# Side-chain substitutions in a nanobody against a bacterial DUF4440 domain-containing protein

The target is a bacterial DUF4440 domain-containing protein, or possibly one domain of it: MSNDEQAIRTLIDTWMSASRRGDTAVVLDLMTDDVVFMTPGRPPFGKVAFAAMSAQMQNVQMEGTAEIEELQVAGDWAFVRNHLNITIRPPGEAAPVHYAGYTLTILRKDASGRWRLSRDANLVAPKV

The starting binder is a nanobody, numbered sequentially rather than by an antibody scheme: QVQLVESGGGLVQPGGSLRLSCVASGFDTNLAIDNWFRQAPGKEREFVAGVRGGTGKTYYADSVKGRFTVSRDDAKNTVYLQMNSLKPEDTGVYYCKRIDVGLFGSLWGQGTQVTVSS

The predicted pose of the binder on its target:
Amino acid sequence: MSNDEQAIRTLIDTWMSASRRGDTAVVLDLMTDDVVFMTPGRPPFGKVAFAAMSAQMQNVQMEGTAEIEELQVAGDWAFVRNHLNITIRPPGEAAPVHYAGYTLTILRKDASGRWRLSRDANLVAPKV
Amino acid sequence: QVQLVESGGGLVQPGGSLRLSCVASGFDTNLAIDNWFRQAPGKEREFVAGVRGGTGKTYYADSVKGRFTVSRDDAKNTVYLQMNSLKPEDTGVYYCKRIDVGLFGSLWGQGTQVTVSS
Repeated sequence: MSNDEQAIRTLIDTWMSASRRGDTAVVLDLMTDDVVFMTPGRPPFGKVAFAAMSAQMQNVQMEGTAEIEELQVAGDWAFVRNHLNITIRPPGEAAPVHYAGYTLTILRKDASGRWRLSRDANLVAPKV
Repeated sequence: QVQLVESGGGLVQPGGSLRLSCVASGFDTNLAIDNWFRQAPGKEREFVAGVRGGTGKTYYADSVKGRFTVSRDDAKNTVYLQMNSLKPEDTGVYYCKRIDVGLFGSLWGQGTQVTVSS
């Protein structure tokens, strides 16, 4: 495994763990300033909107994994196809809720050699 | 900006009905889990009802089953709580809470007062 591949795998692990604990500063530092997130049903949004939404929220207990199914590095660019699994235990005595689906993530390496998430297309949906 | 705003509370006699609304802004409703909680004076917030995005599945506390109905209007990004056959025990501040699966977070609304009294 190349140093670039290991850095990208570490970035994804750090993203997932920081997201679960609500560490917005860590998550923001893992993305480029011009990042674009794409999800079904709403317009693409960037880093400023991500930061604003995260700052207003309280952390929620979620279990989640990101399984890398494809990782390709081409110079200062890379892409990753992840399969995400997310489980949430809502309040009350409701059964757990499961979400799953693929993401396609584009990453950039900056002049200092640091990788950051630049584009993310998210196809996660409720499991029936 | 993300925000949840409840409305529709008020004073009602026992046996009456109210419909609460919770308007969400800045959220994607596909990956949302919406809940209603209530807080009586001197008590902790308690779960009342919930509805899940995507499947539309609903859940109720035993104390409200058969009397309350939770629903969503995805086009308006609004969650409703229809409260029928109201009892004095239903008095309290009603809060909506949304879990946003995509952002690994949750948000509370500011609450709306419901008072059931003769």

All structures and binding effects here are computed predictions, not measurements.

1. Taken together, Phe27 to Asn in CDR1 and Phe104 to Tyr in CDR3 appear binding-neutral in the prediction. Asn27 only grazes target Met57, against which the ring had packed. Tyr104 keeps target Ser19 and Met62 but loses Arg20 and Ile86, while binder Leu103 picks up target Phe45. The starting sequence remains the working design.

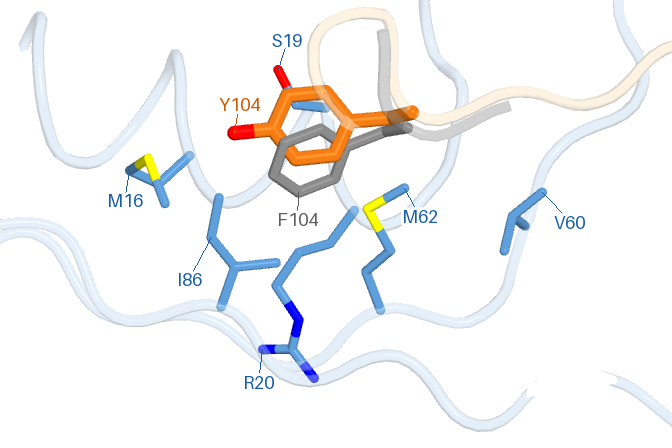
Phe104 to Tyr near target Ser19, Arg20 and Met62, with the old side chain gray, the new one orange and target residues blue. Only one of the repeated predictions is pictured each time, with dashes for its possible hydrogen bonds; the description keeps to bonds found in a majority of the models.

2. For the Thr55 to Ile mutant, in CDR2, predicted affinity improves greatly. Threonine had no stable contact, whereas isoleucine packs against target Pro126, near the C-terminus. A larger, nonpolar side chain plausibly suits the proline ring and steadies the loop, since binder Arg52 also gains hydrogen bonds to target Tyr99 and the His98 backbone. This mutant becomes the working design.

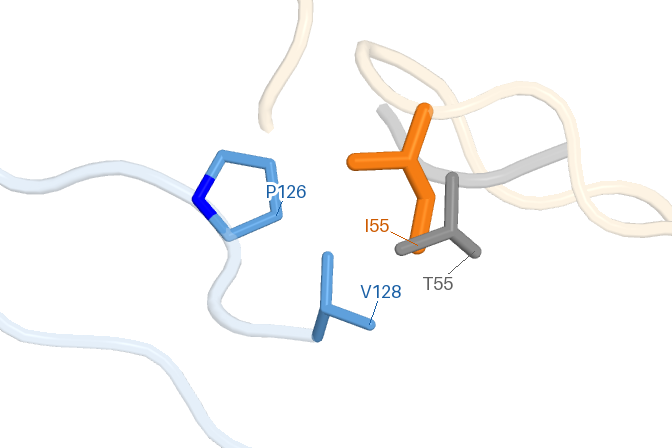
Thr55 to Ile beside target Pro126 and Val128.

3. Predicted binding with Asn30 to Lys, in CDR1, worsens. Asparagine brushes target Pro40 and Pro126, and lysine brushes only Pro126. Farther away, binder Arg52 and Phe104 lose hydrogen bonds involving target Lys127 and Asn59, respectively. The cost may therefore be indirect, and Asn30 stays.

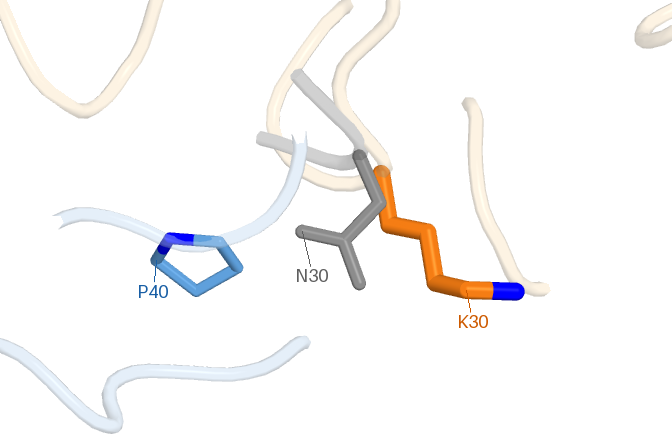
Asn30 to Lys beside target Pro40.

4. With Asn30 to Arg in CDR1 and Ile99 to Asn, Gly105 to Asp and Leu107 to Met in CDR3, the binder is predicted to fall far below the working design. No reliable complex emerges, so new contacts cannot be read. Binder Ile99 had packed against target Val60, Ile88 and Pro91, a nonpolar surface likely to suit asparagine poorly, but any of the substitutions could be responsible. None is kept.

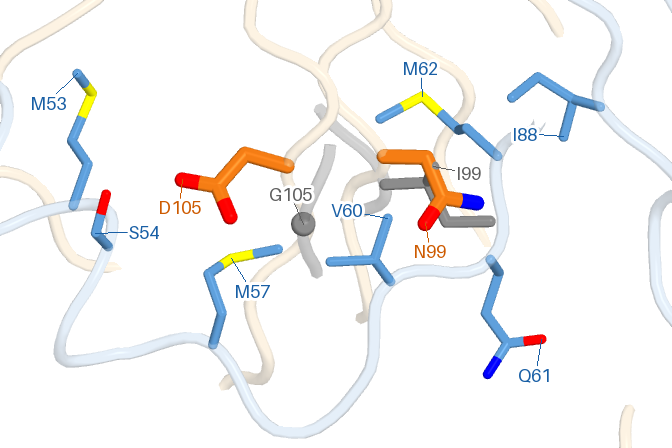
Gly105 to Asp and Ile99 to Asn near target Met57, Val60, Met62 and Ile88.

5. As a pair, Leu103 to Phe and Phe104 to Trp, both in CDR3, appear to favor binding in the prediction. Phe103 keeps target Phe50, Met53 and Met57 and adds Phe45. Trp104 adds target Met16 while retaining Ser19, Arg20, Met62 and the hydrogen bonds to Asn59 and Val60. Larger aromatic rings probably fill this methionine-rich surface more completely, though their shares of the gain cannot be separated. Both join the working design.

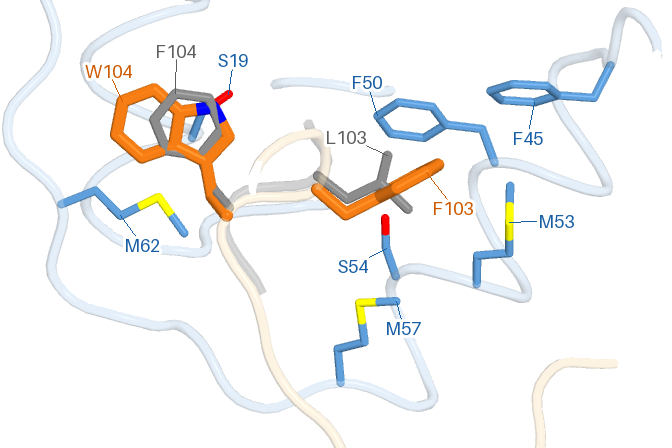
Leu103 to Phe and Phe104 to Trp among target Ser19, Phe45, Phe50, Met53, Met57 and Met62.

6. For the CDR1 mutant combining Asp28 to Phe and Ile33 to Leu, predicted affinity holds steady. Position 28 trades target Arg42 for Met53, and position 33 trades target Pro90 for Ile88. Binder Asn30 gains a hydrogen bond to the target Pro40 backbone, while binder Val2 loses one to target Gln56. These exchanges seem to cancel, and the working design is unchanged.

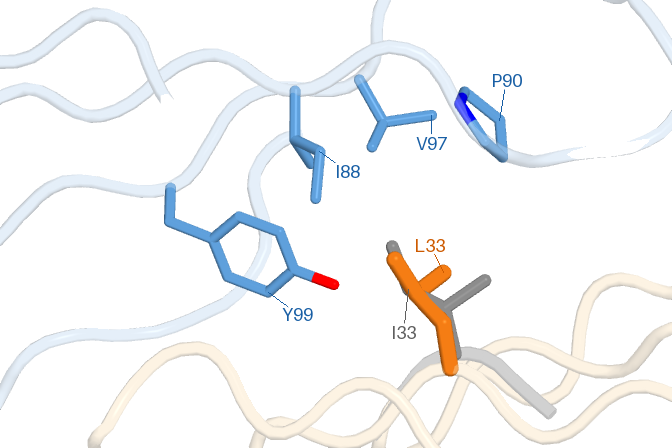
Ile33 to Leu near target Ile88, Pro90, Val97 and Tyr99.

7. Binding with Asn35 to Arg in CDR1 and Gly105 to Arg, Ser106 to Arg and Leu107 to Gln in CDR3 is predicted to worsen sharply. The mutant cannot be placed on the target with confidence. Previously, binder Asn35 packed against target Pro91, and the Ser106 backbone hydrogen-bonded to that of target Gln58. Bulky, charged arginines may crowd these close approaches, although no single culprit is established. All are discarded.

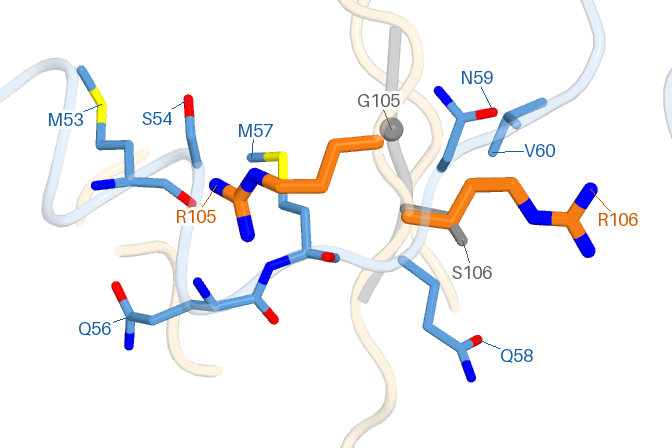
Gly105 to Arg and Ser106 to Arg, laid onto the earlier design's pose, near target Gln56 to Val60.

8. With Arg52 to Ile in CDR2 and Trp104 to Met in CDR3, the binder is predicted to underperform the working design. Ile52 still packs against target Val97, but loses Tyr99 and the hydrogen bonds to the His98 and Lys127 backbones, which a hydrocarbon side chain cannot make. Met104 loses target Met16 and the hydrogen bond to Asn59. Either site could account for the decline, and neither substitution is kept.

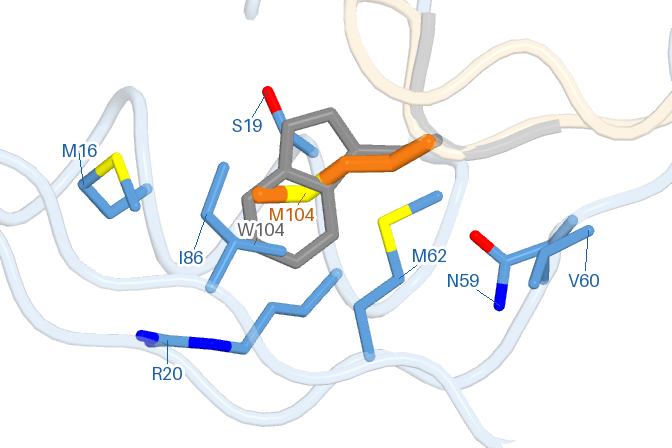
Trp104 to Met near target Met16, Ser19, Arg20, Asn59 and Met62.

9. Taken on its own, Gly105 to Pro in CDR3 appears to disfavor binding strongly, with no dependable complex predicted. The glycine makes only glancing contacts along target Met57 to Val60 and at Met62, but both its neighbors form backbone hydrogen bonds with that stretch. Proline adds bulk, restricts the backbone and lacks an amide hydrogen, so it probably disrupts this arrangement. Gly105 stays.

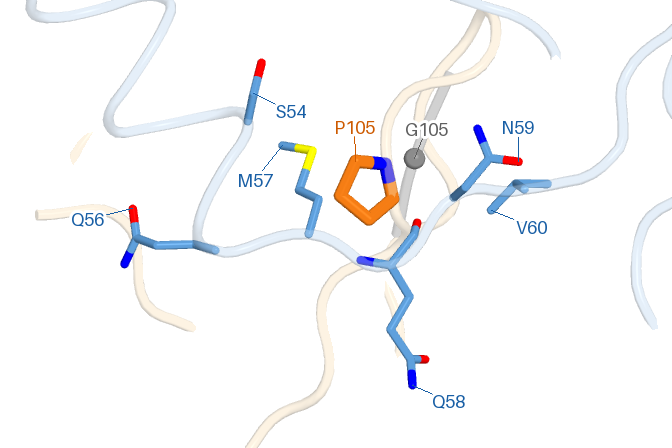
Gly105 to Pro, laid onto the earlier design's pose, beside target Ser54 and Gln56 to Val60.

10. For the Lys57 to Arg mutant, in CDR2, predicted affinity is about the same. Both side chains are positively charged, and both merely skim target Glu93. Opposite charges lying near each other do not guarantee a salt bridge. The working design keeps lysine.

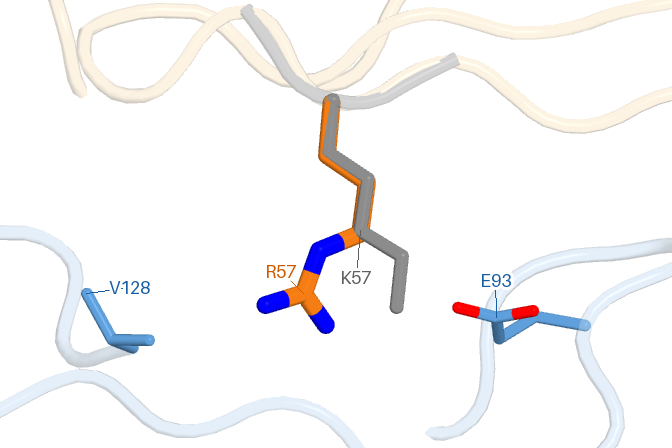
Lys57 to Arg near target Glu93 and Val128.

11. Predicted binding with Gly102 to Leu, in CDR3, holds. Glycine had no consistent contact, while leucine packs against target Thr39 and Phe45, and binder Leu31 gains target Ala125. There seems to be room here, but the added contacts do not explain the flat result. The substitution is not adopted.

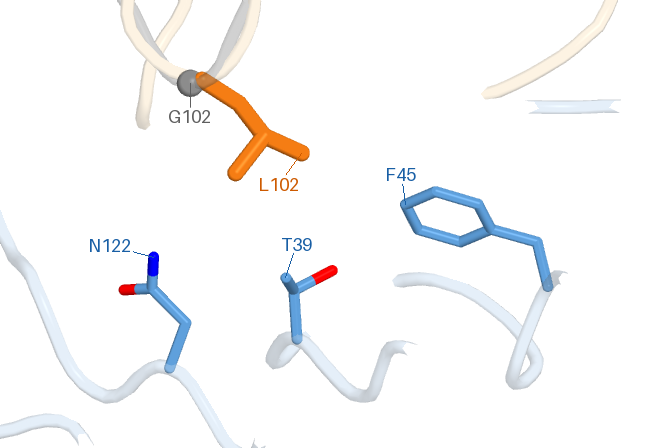
Gly102 to Leu near target Thr39, Phe45 and Asn122.

12. With Phe27 to Thr and Asn35 to Asp in CDR1, the binder is predicted to trail the working design by a wide margin. Position 27 only grazes target Arg42, before and after. Asp35 loses the packing against target Pro91, and binder Arg52 exchanges its hydrogen bonds to the target backbone for a salt bridge with target Glu93. A negative charge beside a nonpolar proline is a plausible cause, though not tested alone. Both are dropped.

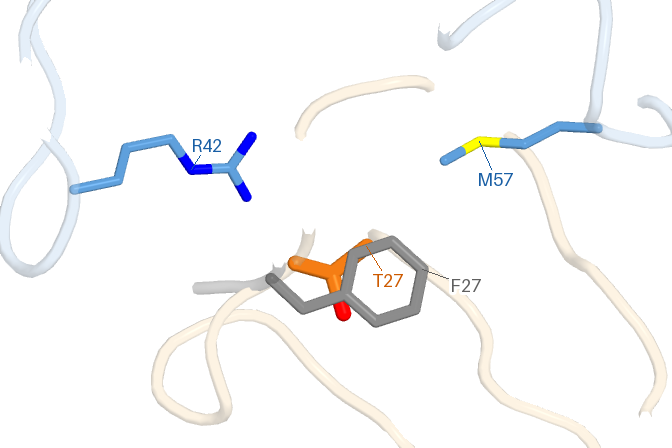
Phe27 to Thr near target Arg42 and Met57.

13. Taken together, Arg52 to Val in CDR2 and Trp104 to Phe in CDR3 appear binding-neutral in the prediction. Val52 retains only target Val97, so the arginine's hydrogen bonds are apparently dispensable here. Phe104 loses target Met16 but, unlike methionine in mutant 8, keeps the hydrogen bond to Asn59. That hints that an aromatic ring at 104 matters more than tryptophan specifically, although the mutants also differ at 52. The working design stands.

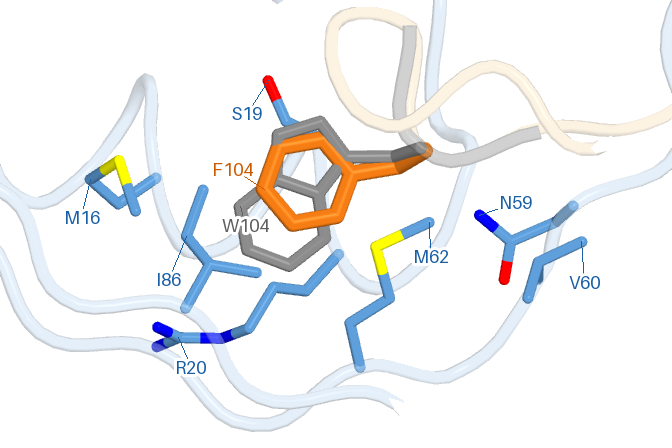
Trp104 to Phe near target Met16, Ser19, Arg20, Asn59 and Met62.

14. For the Asp28 to Thr mutant, in CDR1, predicted affinity holds steady. Aspartate packed against target Arg42, whereas threonine just brushes Gly41, and binder Leu31 gains target Ala125. Position 28 seems not to need a negative charge, despite the nearby arginine. The substitution is not carried forward.

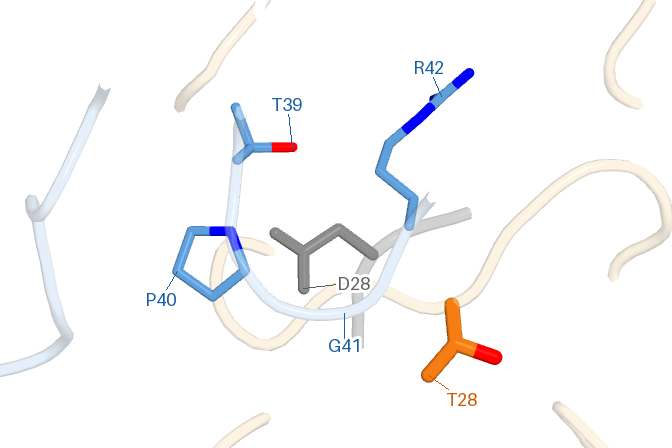
Asp28 to Thr beside target Thr39 to Arg42.

15. Binding with Val101 to Ile and Leu107 to Ile, both in CDR3, is predicted to hold. Ile101 keeps target Met62, Ile86 and Tyr99 and adds Ile88, while position 107 remains in faint contact with target Gln56. These conservative swaps preserve the branched, nonpolar character, which may be why little changes. Neither is kept.

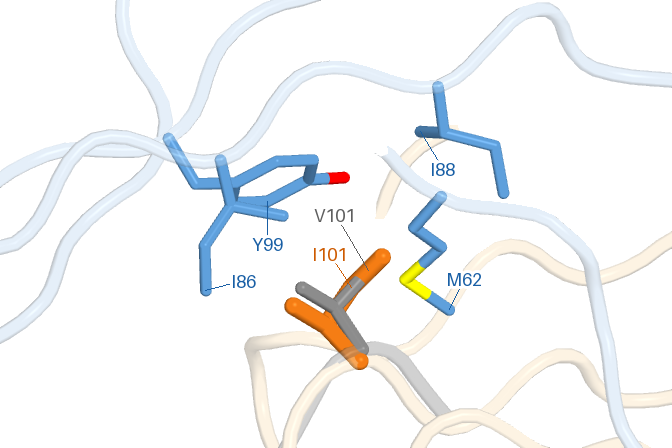
Val101 to Ile among target Met62, Ile86, Ile88 and Tyr99.

16. With Asp28 to Thr and Ala32 to Val in CDR1 and Gly53 to Ala and Lys57 to Arg in CDR2, the binder is predicted to outperform the working design. Thr28 again gives up target Arg42, and positions 32 and 53 still only graze target Tyr99 and Pro126, respectively. Arg57 now forms a salt bridge with target Glu93, binder Ile55 adds target Lys127 and Val128, and binder Leu31 gains target Ala125. Thr28 and Arg57 were each neutral alone, so the gain may come from the other substitutions or from the combination settling the loops. All four enter the working design.

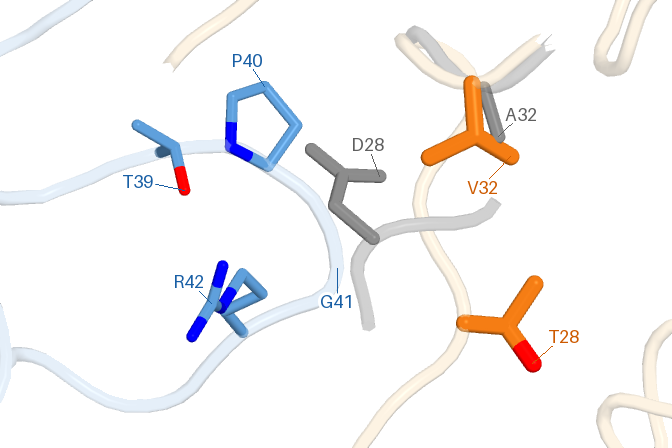
Asp28 to Thr and Ala32 to Val, with target Thr39 to Arg42.

17. As a pair, Asn35 to Trp in CDR1 and Phe103 to Leu in CDR3 appear to disfavor binding heavily in the prediction. Leu103 loses target Phe50. Trp35 keeps target Pro91 and adds Pro90, but binder Ile33 loses Pro90 and framework Phe47 loses target Gly92. The large ring may displace this target loop, though the loss of Phe103 could also contribute. Both are rejected.

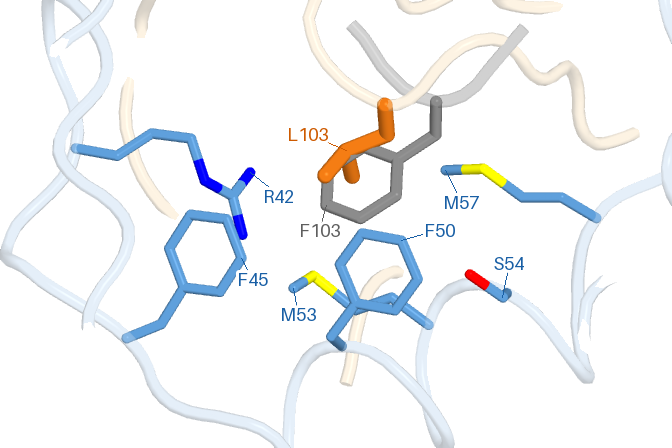
Phe103 to Leu near target Phe45, Phe50, Met53 and Met57.

18. For the Arg52 to Tyr mutant, in CDR2, predicted affinity declines. Tyrosine keeps target Val97, adds Pro90 and hydrogen-bonds to Glu93, but loses the hydrogen bonds to His98, Tyr99 and Lys127. Binder Asn35 also loses target Pro91, and binder Ile55 loses target Lys127. Since valine was tolerated in mutant 13, the rigid ring's disturbance of its neighbors may matter more than the missing bonds. Arg52 stays.

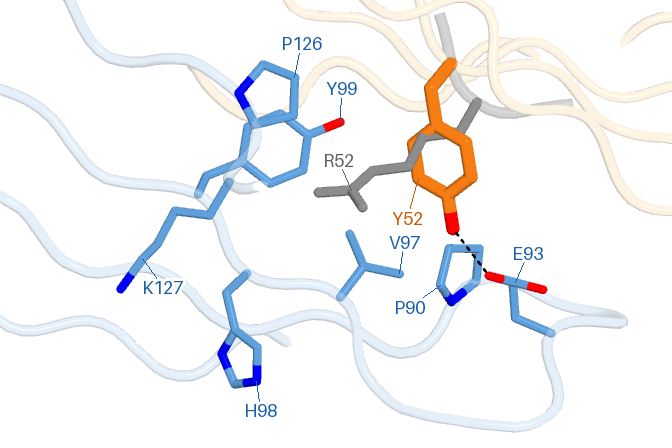
Arg52 to Tyr near target Pro90, Glu93, Val97 to Tyr99 and Lys127.

The best design overall is mutant 16, carrying Thr28, Val32, Ala53, Ile55, Arg57, Phe103 and Trp104. It has a confidently modelled interface and is predicted to bind far better than the starting nanobody.

Its sequence is: QVQLVESGGGLVQPGGSLRLSCVASGFTTNLVIDNWFRQAPGKEREFVAGVRAGIGRTYYADSVKGRFTVSRDDAKNTVYLQMNSLKPEDTGVYYCKRIDVGFWGSLWGQGTQVTVSS

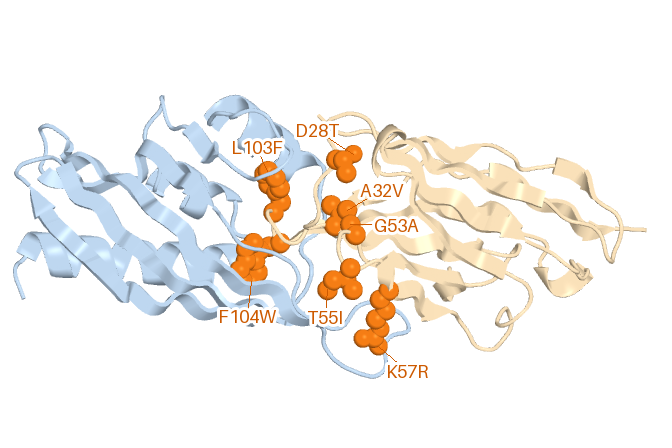
The final complex, with the target pale blue, the binder pale orange and side chains that differ from the start as orange spheres.

The predictions favor a binder that covers this target's nonpolar patches while preserving its backbone hydrogen bonds. In CDR3, they favor aromatic rings at 103, against target Phe45, Phe50, Met53 and Met57, and at 104, against target Met16, Ser19, Arg20 and Met62. Branched nonpolar residues at 99 and 101 cover target Ile88 and its surroundings. Glycine at 105 sits between the backbone hydrogen bonds to target Gln58 and Val60.

In CDR2, the clearest single predicted gain is isoleucine at 55, against target Pro126 to Val128. Arginine serves well at 52, though it is not indispensable, and at 57 it can pair with target Glu93. Binder Asn35 and framework Phe37 and Phe47 hold target Pro91, while positions 28 and 102 tolerate change.

The predictions argue against proline at 105, lysine at 30 and tyrosine at 52. They also discourage charge at 105 and charge or bulk at 35, although those substitutions appear only in combinations.